# Mutating a minibinder against RNA polymerase subunit sigma-70

The target is RNA polymerase subunit sigma-70 from Planctomycetia.

Target sequence: MGSVFNVKDDAQLVRDAQAGDADALGQLIERYQDRLYRCMIQVIGSPHEALDVLQDTFIQMLGKIDTLKDPQHFFTWLYRIAFNRAMTKQRNKRPTVSIDHENSNLAHEVEDTQPAADEQLQSDELQRQVLAAVARLDEPFRQVIILREMEDLDYETIAEILEVSVGTVRSRLHRARSQLRDAIRIDM

Starting binder: MKREELLELYEEIAEAFETDDVSSAEYRWALFILRLAFRYVLQNGHLSPRIKRLLVNLLRRMEKLLEENGLWKNPTAKEKFKKFIEVFEELR

Structure prediction before any mutation:
């Protein structure tokens, strides 16, 4: 929820942006840029590549926003664009190298997000272990865990973003959770 | 060429924003929109008039926002930002 004086829901901002209102368009980008960036860091494992995907996603949004027929679906539509671009980037990488790279990047990103005083993450050693374990998951499992646990999305929305069945989401979450439990138990 | 001029302007503006202590959300936002326009030019040999118009409008909004809040710390960066918009708008 934004400011009580300037808050518009996504649907209204989308309609205004489709009508050519640059202020509404800017508000949509501002509303989602940090959230989507943090999500893409976890999905991709590289801050540089996550920023590239974020920028490409908003370029695609600018070119396609007039085609969005249901403005209330803006979030799911935007995230689908982002995840499609992230998957394209991942397919262009060599898997062996990316596993080692992802572990290093995730550890650095966790340190960069710590709160100001008292290292709120010092009480969250388990959280650091969970994030590291998520980074080691194969891409399909990492994506569903991030969308479910970080974005708090229901199974149907996740299925729409990833363009898979709800059944696939459910089975991937089950397997991802099992792998995380095993990884955390071993490291503890 | 105009694309080369745009690259030079982008690099100078980005460097100036980093030097000017971009702790403010407005500076971060303006740099983000500047990068968006710049990457669009790099990714496309020909610019869609619609997307170009939307990006010009966003850039001018950022220019106005920084001016209205008294956030221009570097007069050279201000002039280069304005020039970036002009060069970008004239690209085809």
């Amino acid at each position: 929820m934004g400011s009580v004086f300037n808050v518009k829901d996504d649907a209204q901002l989308v309609r205004d942006a489709q009508a050519g209102d640059a202020d509404a368009l800017g508000q949509l980008i501002e509303r989602y840029q940090d959230r989507l960036y943090r999500c893409m860091i976890q999905v991709i494992g590289s801050p540089h590549e996550a920023l590239d995907v974020l920028q490409d996603t908003f370029i695609q949004m600018l070119g396609k926003i007039d085609t969005l027929k249901d403005p209330q679906h803006f979030f799911t539509w935007l995230y689908r664009i982002a995840f499609n671009r992230a998957m394209t980037k991942q397919r262009n990488k060599r898997p062996t190298v990316s596993i080692d790279h992802e572990n290093s990047n995730l550890a650095h990103e966790v340190e960069d997000t710590q709160p100001a005083a008292d290292e709120q993450l010092q009480s969250d050693e388990l959280q650091r272990q969970v994030l590291a374990a998520v980074a080691r998951l194969d891409e399909p499992f990492r994506q569903v865990i991030i969308l479910r646990e970080m974005e708090d999305l229901d199974y149907e929305t996740i299925a729409e973003i990833l363009e898979v069945s709800v059944g696939t989401v459910r089975s991937r979450l089950h397997r991802a959770r099992s792998q995380l439990r095993d990884a955390i138990r071993i490291d503890m | 060429m105009k694309r080369e001029e745009l690259l030079e302007l982008y690099e100078e503006i980005a460097e100036a924003f980093e030097t000017d202590d971009v702790s403010s959300a407005e500076y971060r936002w303006a740099l983000f929109i500047l990068r968006l326009a710049f990457r669009y030019v790099l990714q496309n040999g020909h610019l869609s008039p619609r997307i170009k118009r939307l990006l010009v409008n966003l850039l001018r909004r950022m220019e106005k926002l920084l001016e209205e809040n008294g956030l221009w710390k570097n007069p050279t960066a201000k002039e280069k930002f304005k020039k970036f918009i002009e060069v970008f708008e004239e690209l085809r």

All structures and effects here come from a structural model and are plausible predictions that no experiment has checked.

## Trial 1: F32→Y, L36→Q

Both residues sit on binder helix 2. F32 packs against target I29, Q33, L54, Q55 and F58, while L36 touches target Q55, F58 and I59. The pair of mutations is predicted to be very harmful, so the starting design remains the reference. The model cannot place the variant reliably. Adding polar groups against a largely hydrophobic patch probably costs too much, though either mutation could be responsible.

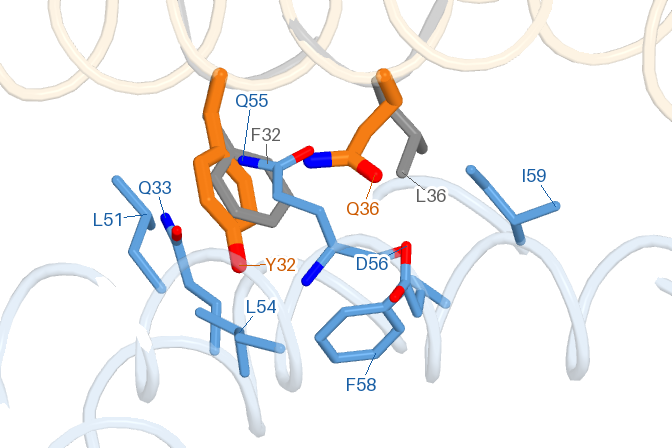
F32→Y and L36→Q overlaid on the reference pose near target Q55, F58 and I59, with old side chains gray, new ones orange and target residues blue. Throughout, dashed lines are the polar contacts of just the one model drawn; only those that persist from model to model count as bonds in the text.

## Trial 2: L54→F, R61→Y

On binder helix 3, L54 rests on target L25 and R61 forms a salt bridge with target D23. Computed binding goes down, and the reference stays. The new F54 reaches target G20 as well as L25, but Y61 only grazes target D23. The lost charge pair is a likely cost.

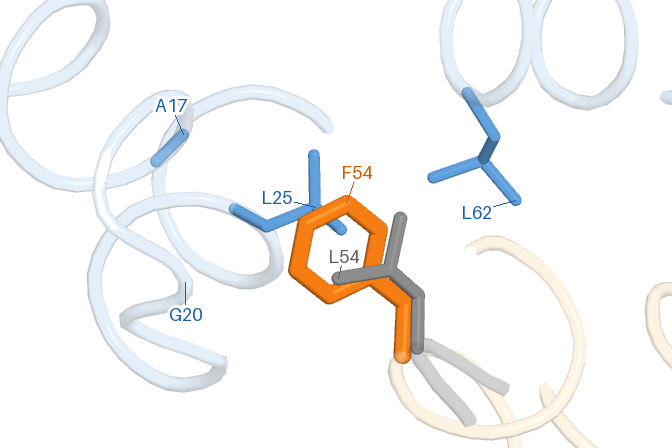
L54→F beside target A17, G20, L25 and L62.

## Trial 3: R28→F, R35→L

On binder helix 2, R28 pairs with target D34, and R35 brushes target L51 and Q55. The change is computed to be strongly favorable, making this variant the reference. F28 packs against target Y37 and L51, and L35 against target Q55. The binder shifts, moving its W29 from target G26, I29 and E30 toward D34, Y37 and L54. Covering this nonpolar surface is probably worth more than the salt bridge.

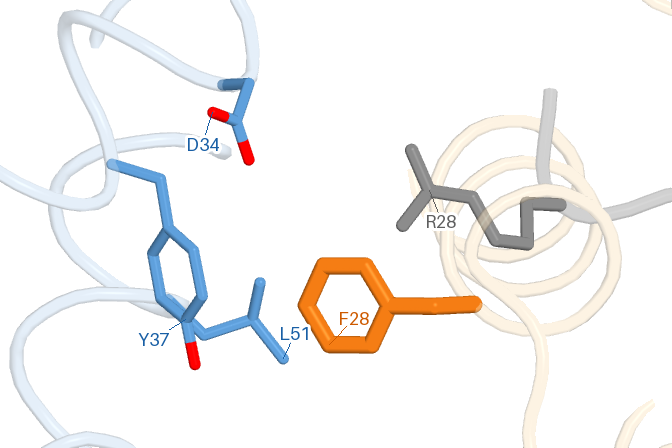
R28→F among target D34, Y37 and L51.

## Trial 4: R53→F, L58→Y, R61→E

On binder helix 3, R53 skims target G20 and A22, L58 lies against target G26 and I29, and R61 now bridges target D23 and E30. Together the mutations are predicted to be harmful and are dropped. F53 settles on target A22 and Y58 keeps the leucine's partners, but E61 finds no stable contact. Binder Y40 and Q43 also lose contacts. A carboxylate facing two acidic residues is the likeliest problem.

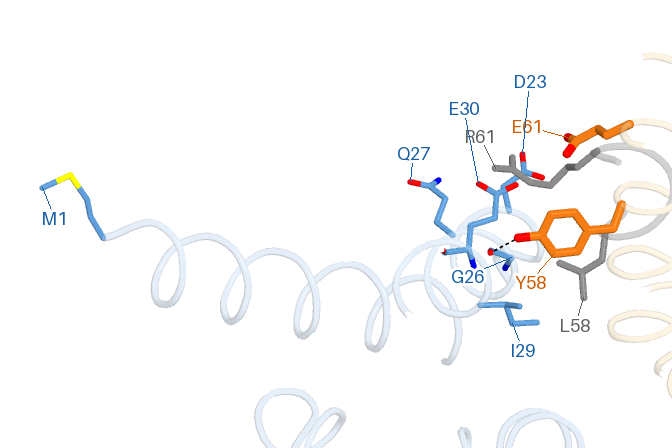
L58→Y and R61→E near target D23, G26, I29 and E30.

## Trial 5: A25→H, W29→M, L54→T

On binder helix 2, A25 makes no lasting contact, while W29 covers target Q33, D34, Y37 and L54. Binder L54, on helix 3, touches target A22 and L25. Computed binding goes up, and the variant becomes the reference. H25 reaches target D34, and M29 retains only target Q33, which binder F28 and F32 now touch too. T54 keeps both partners and adds a hydrogen bond to the target A22 backbone. Removing the bulky tryptophan may let its neighbors settle, but the three effects cannot be separated.

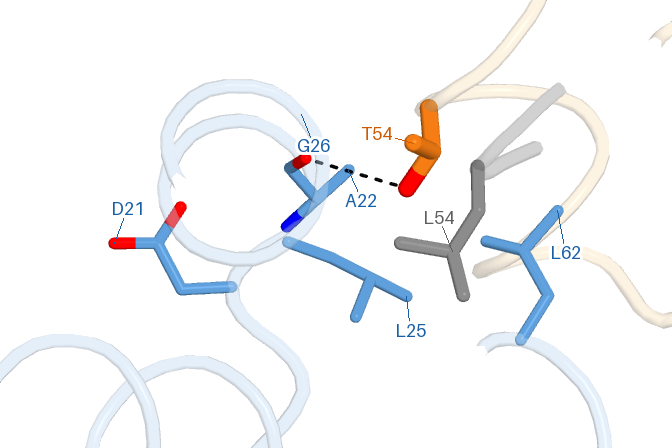
L54→T beside target A22, L25 and L62.

## Trial 6: H25→V, F28→Q, R50→Q

Binder H25 touches target D34, and binder F28 packs against target Q33, Y37 and L51. R50, on binder helix 3, hydrogen-bonds to the target A17 backbone, touches G20 and pairs with D66. The result is computed to be highly unfavorable, leaving the reference in place. The binder shifts, Q28 holds no steady contact, and V25 and Q50 barely reach the target. Losing an aromatic anchor and a salt bridge together probably explains the drop.

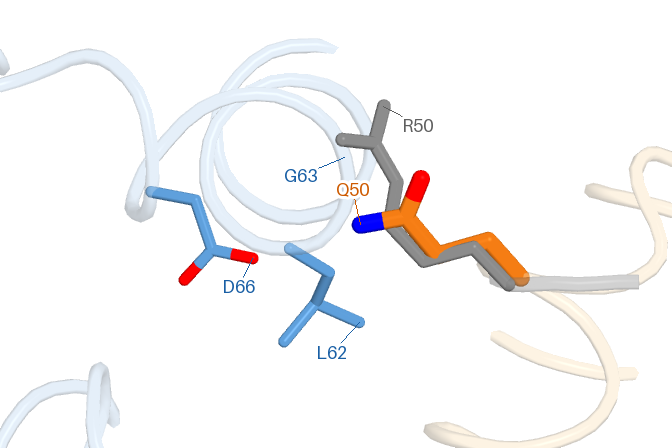
R50→Q near target L62, G63 and D66, with the old binder overlaid on the new pose.

## Trial 7: A14→D, G45→P

Neither A14, on binder helix 1, nor G45, in a binder loop, has a stable contact with the target. These mutations are predicted to be harmful and are not kept. The new residues also stay off the interface, although binder Y40 leaves target I59 and L62. Proline might strain the loop, but the contacts offer no clear explanation.

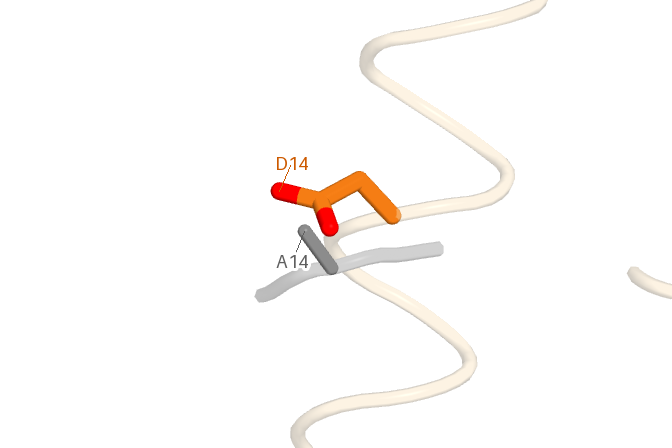
A14→D, with no target residue near enough to show.

## Trial 8: F17→A, Q43→E, T54→G

F17, on binder helix 1, lies away from the interface, and Q43, on helix 2, grazes target D56 and I59. Binder T54 touches target L25 and hydrogen-bonds to A22. Computed binding is essentially unchanged, so the reference stands. Binder A17 makes no contact, E43 only brushes target I59, and G54 only brushes target A22. The threonine's hydrogen bond appears dispensable, perhaps offset by binder L36 and L58 gaining contact with target I29.

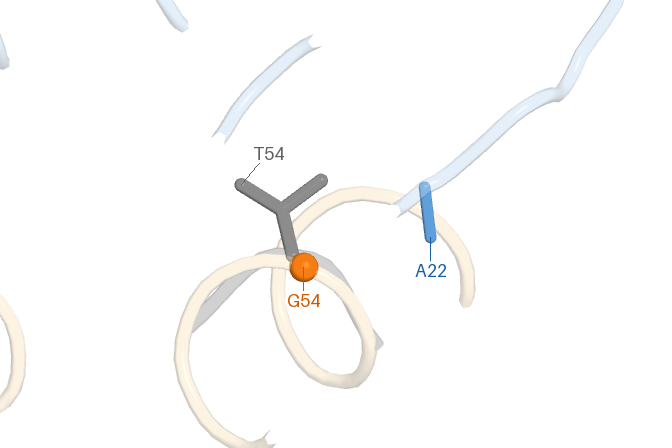
T54→G beside target A22, with the old binder overlaid on the new pose.

## Trial 9: F28→M, F32→W, L36→K

These residues line binder helix 2. F28 touches target Q33, Y37 and L51; F32 touches target Q33, L51, L54, Q55 and F58; and L36 touches target Q55, F58, I59 and L62. Computed binding goes down sharply, and the variant is discarded. No dependable pose emerges. Tryptophan may crowd the site, and lysine would put a charge against hydrophobic residues. Both failures to find a pose involve a larger residue 32 and a polar residue 36.

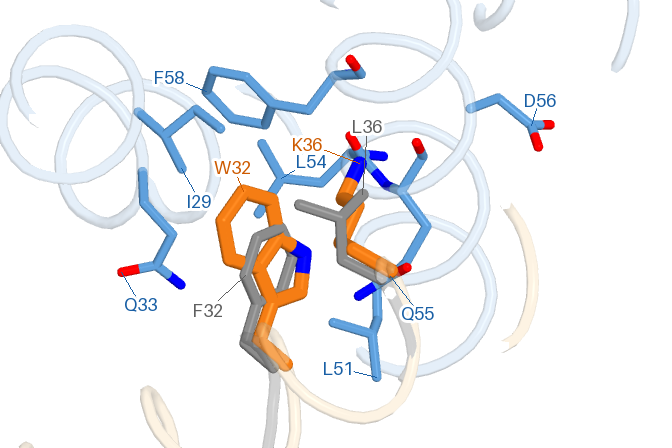
F32→W and L36→K overlaid on the reference pose near target I29, L54, Q55 and F58.

## Trial 10: M29→F, R50→A

Binder M29 rests on target Q33, while binder R50 engages target A17, G20 and D66. The pair is computed to be unfavorable, and the reference holds. F29 adds contact with target E30, but A50 keeps none of the arginine's partners. The pose shifts, and binder L36 and Y40 leave target L62. Alanine has neither the reach nor the charge of arginine, which probably accounts for the loss.

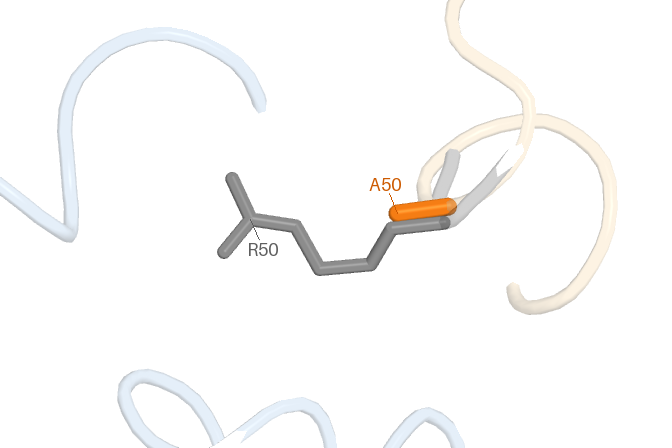
R50→A with the old binder overlaid on the new pose and no target residue near enough to show.

## Trial 11: F32→S, I33→T, N57→L

On binder helix 2, F32 spans target Q33, L51, L54, Q55 and F58, and I33 grazes target I29. N57, on binder helix 3, hydrogen-bonds to target D23. This combination is predicted to be helpful and becomes the reference. S32 hydrogen-bonds to target Q33 and Q55, T33 also bonds to Q33, and L57 packs against target A22 and D23. Binder H25 gains a hydrogen bond to target D34. Small hydroxyl side chains seem to suit the two glutamines well enough to replace the ring's packing, though L57 may share the credit.

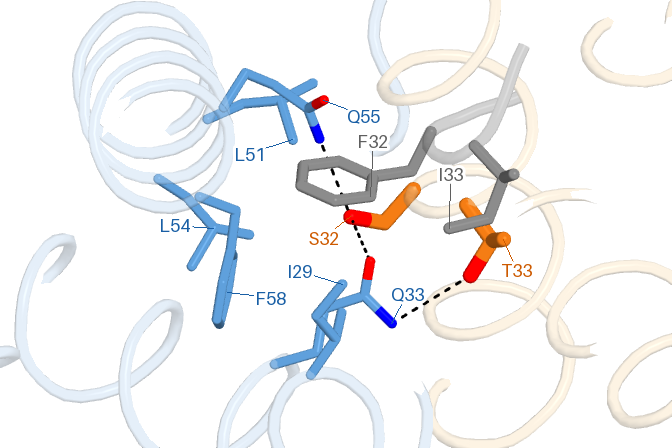
F32→S and I33→T near target I29, Q33, Q55 and F58.

## Trial 12: S32→E, L57→F

Binder S32 hydrogen-bonds to target Q33 and Q55, and binder L57 touches target A22 and D23. The mutations are predicted to be severely harmful, so the reference is retained. E32 keeps the hydrogen bonds but extends to target L51 and L54, while F57 leaves target A22 for G26 and Q27. Binder F28 and M29 lose contacts. Burying a charge beside two leucines may be costly, as may the extra bulk at position 57.

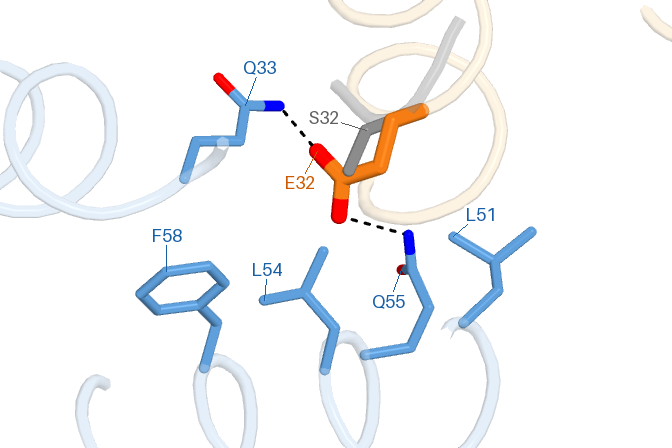
S32→E among target Q33, L51, L54 and Q55.

## Trial 13: E18→K, T54→A, L57→I

E18, on binder helix 1, has no steady partner. Binder T54 bonds to the target A22 backbone and touches L25, and binder L57 touches target A22 and D23. The change is predicted to be harmless but brings no gain, and the reference stays. K18 barely reaches target D112, A54 packs against target A22 and L25, and I57 keeps the leucine's contacts. Again, position 54 seems to manage without a hydroxyl.

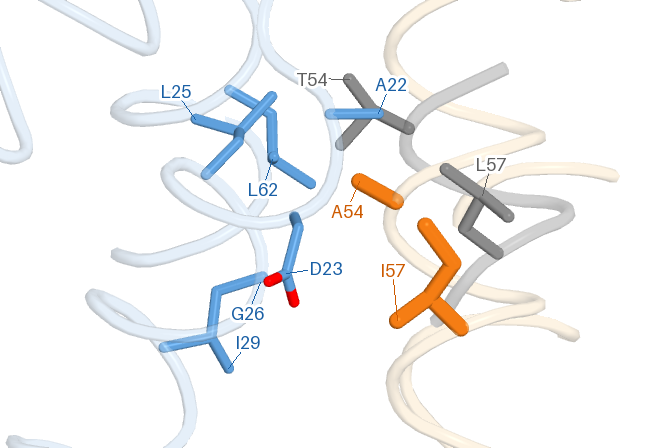
T54→A and L57→I beside target A22, D23 and L25.

## Trial 14: S32→P, L35→A, R50→M

Binder S32 bonds to target Q33 and Q55, binder L35 packs against target L51 and Q55, and binder R50 engages target A17, G20 and D66. Computed binding goes down steeply, and none of the mutations is kept. P32 touches target Q33, Y37 and L51 without the hydrogen bonds, and A35 loses target L51. M50 packs broadly around target A17, A22 and L25 but cannot form the salt bridge. The added packing probably cannot repay the lost polar bonds, and proline may also distort helix 2.

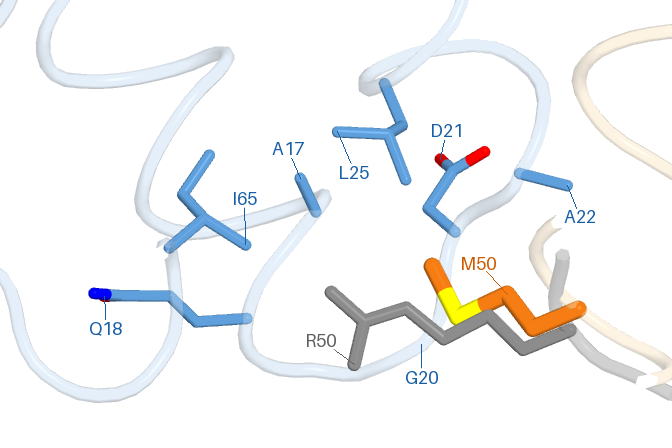
R50→M among target A17, G20, D21, A22 and L25.

## Trial 15: R39→Q, I51→V, R61→F

R39, on binder helix 2, pairs with target D52 and D56 and touches Q55. On binder helix 3, I51 rests on target L62 and R61 pairs with target E30. The set is computed to be very unfavorable and leaves the reference unchanged. The binder adopts a different pose: Q39 has no stable contact, V51 still touches target L62, and F61 lands on target Q33, D34, Y37, L51 and L54. The two arginines probably help fix the binder's orientation.

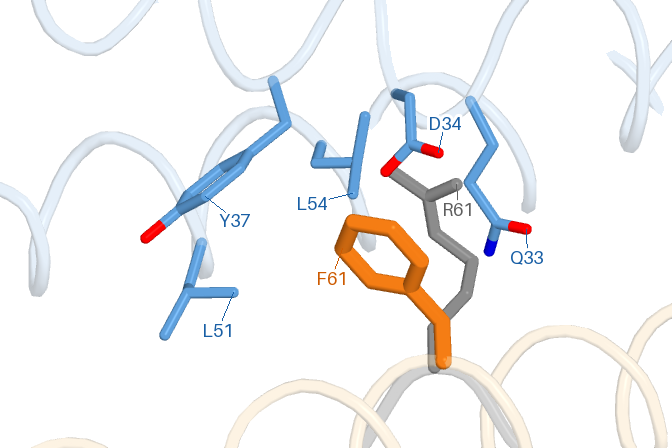
R61→F near target Q33, D34, Y37, L51 and L54, with the old binder overlaid on the new pose.

## The final design

The best design is the trial 11 variant, carrying A25→H, R28→F, W29→M, F32→S, I33→T, R35→L, L54→T and N57→L. Its interface is modelled with confidence, and its predicted binding is far better than that of the starting design.

Final binder: MKREELLELYEEIAEAFETDDVSSHEYFMALSTLLLAFRYVLQNGHLSPRIKRTLVLLLRRMEKLLEENGLWKNPTAKEKFKKFIEVFEELR

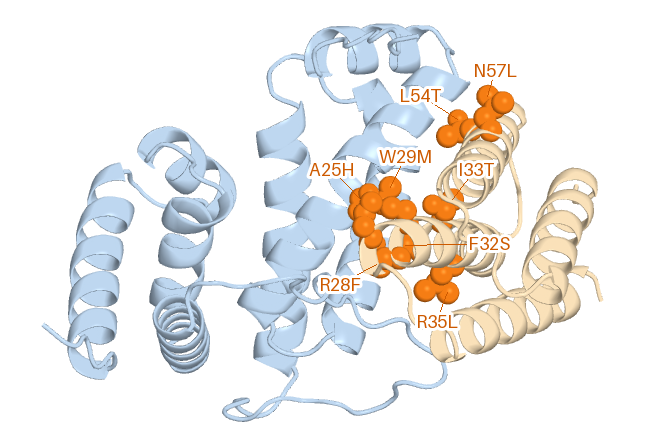
The final complex, with the target pale blue, the binder pale orange and side chains that differ from the start as orange spheres.

## What the target wants

The predictions favor a binder that combines hydrophobic packing with arginines at the target's acidic residues, though each preference is inferred from mutations made in groups. On binder helix 2, they favor aromatic F28 against target Y37, L35 against target L51, and L36 against target I29, F58 and I59. Small hydroxyl residues at binder 32 and 33 suit target Q33, with S32 also bonding to Q55, and binder H25 can bond to target D34.

Binder R39 pairs with target D52 and D56, R50 with target D66, and R61 with target E30. Every variant that replaces one of these three is predicted to bind less well. Near target A22 and L25, the model tolerates threonine, alanine or glycine at binder 54, and leucine or isoleucine at 57.

The predictions argue against removing those arginines or the ring at binder 28, and against polar or charged residues at 36. They also disfavor tyrosine, tryptophan, glutamate or proline at 32, and phenylalanine at 54 or 57.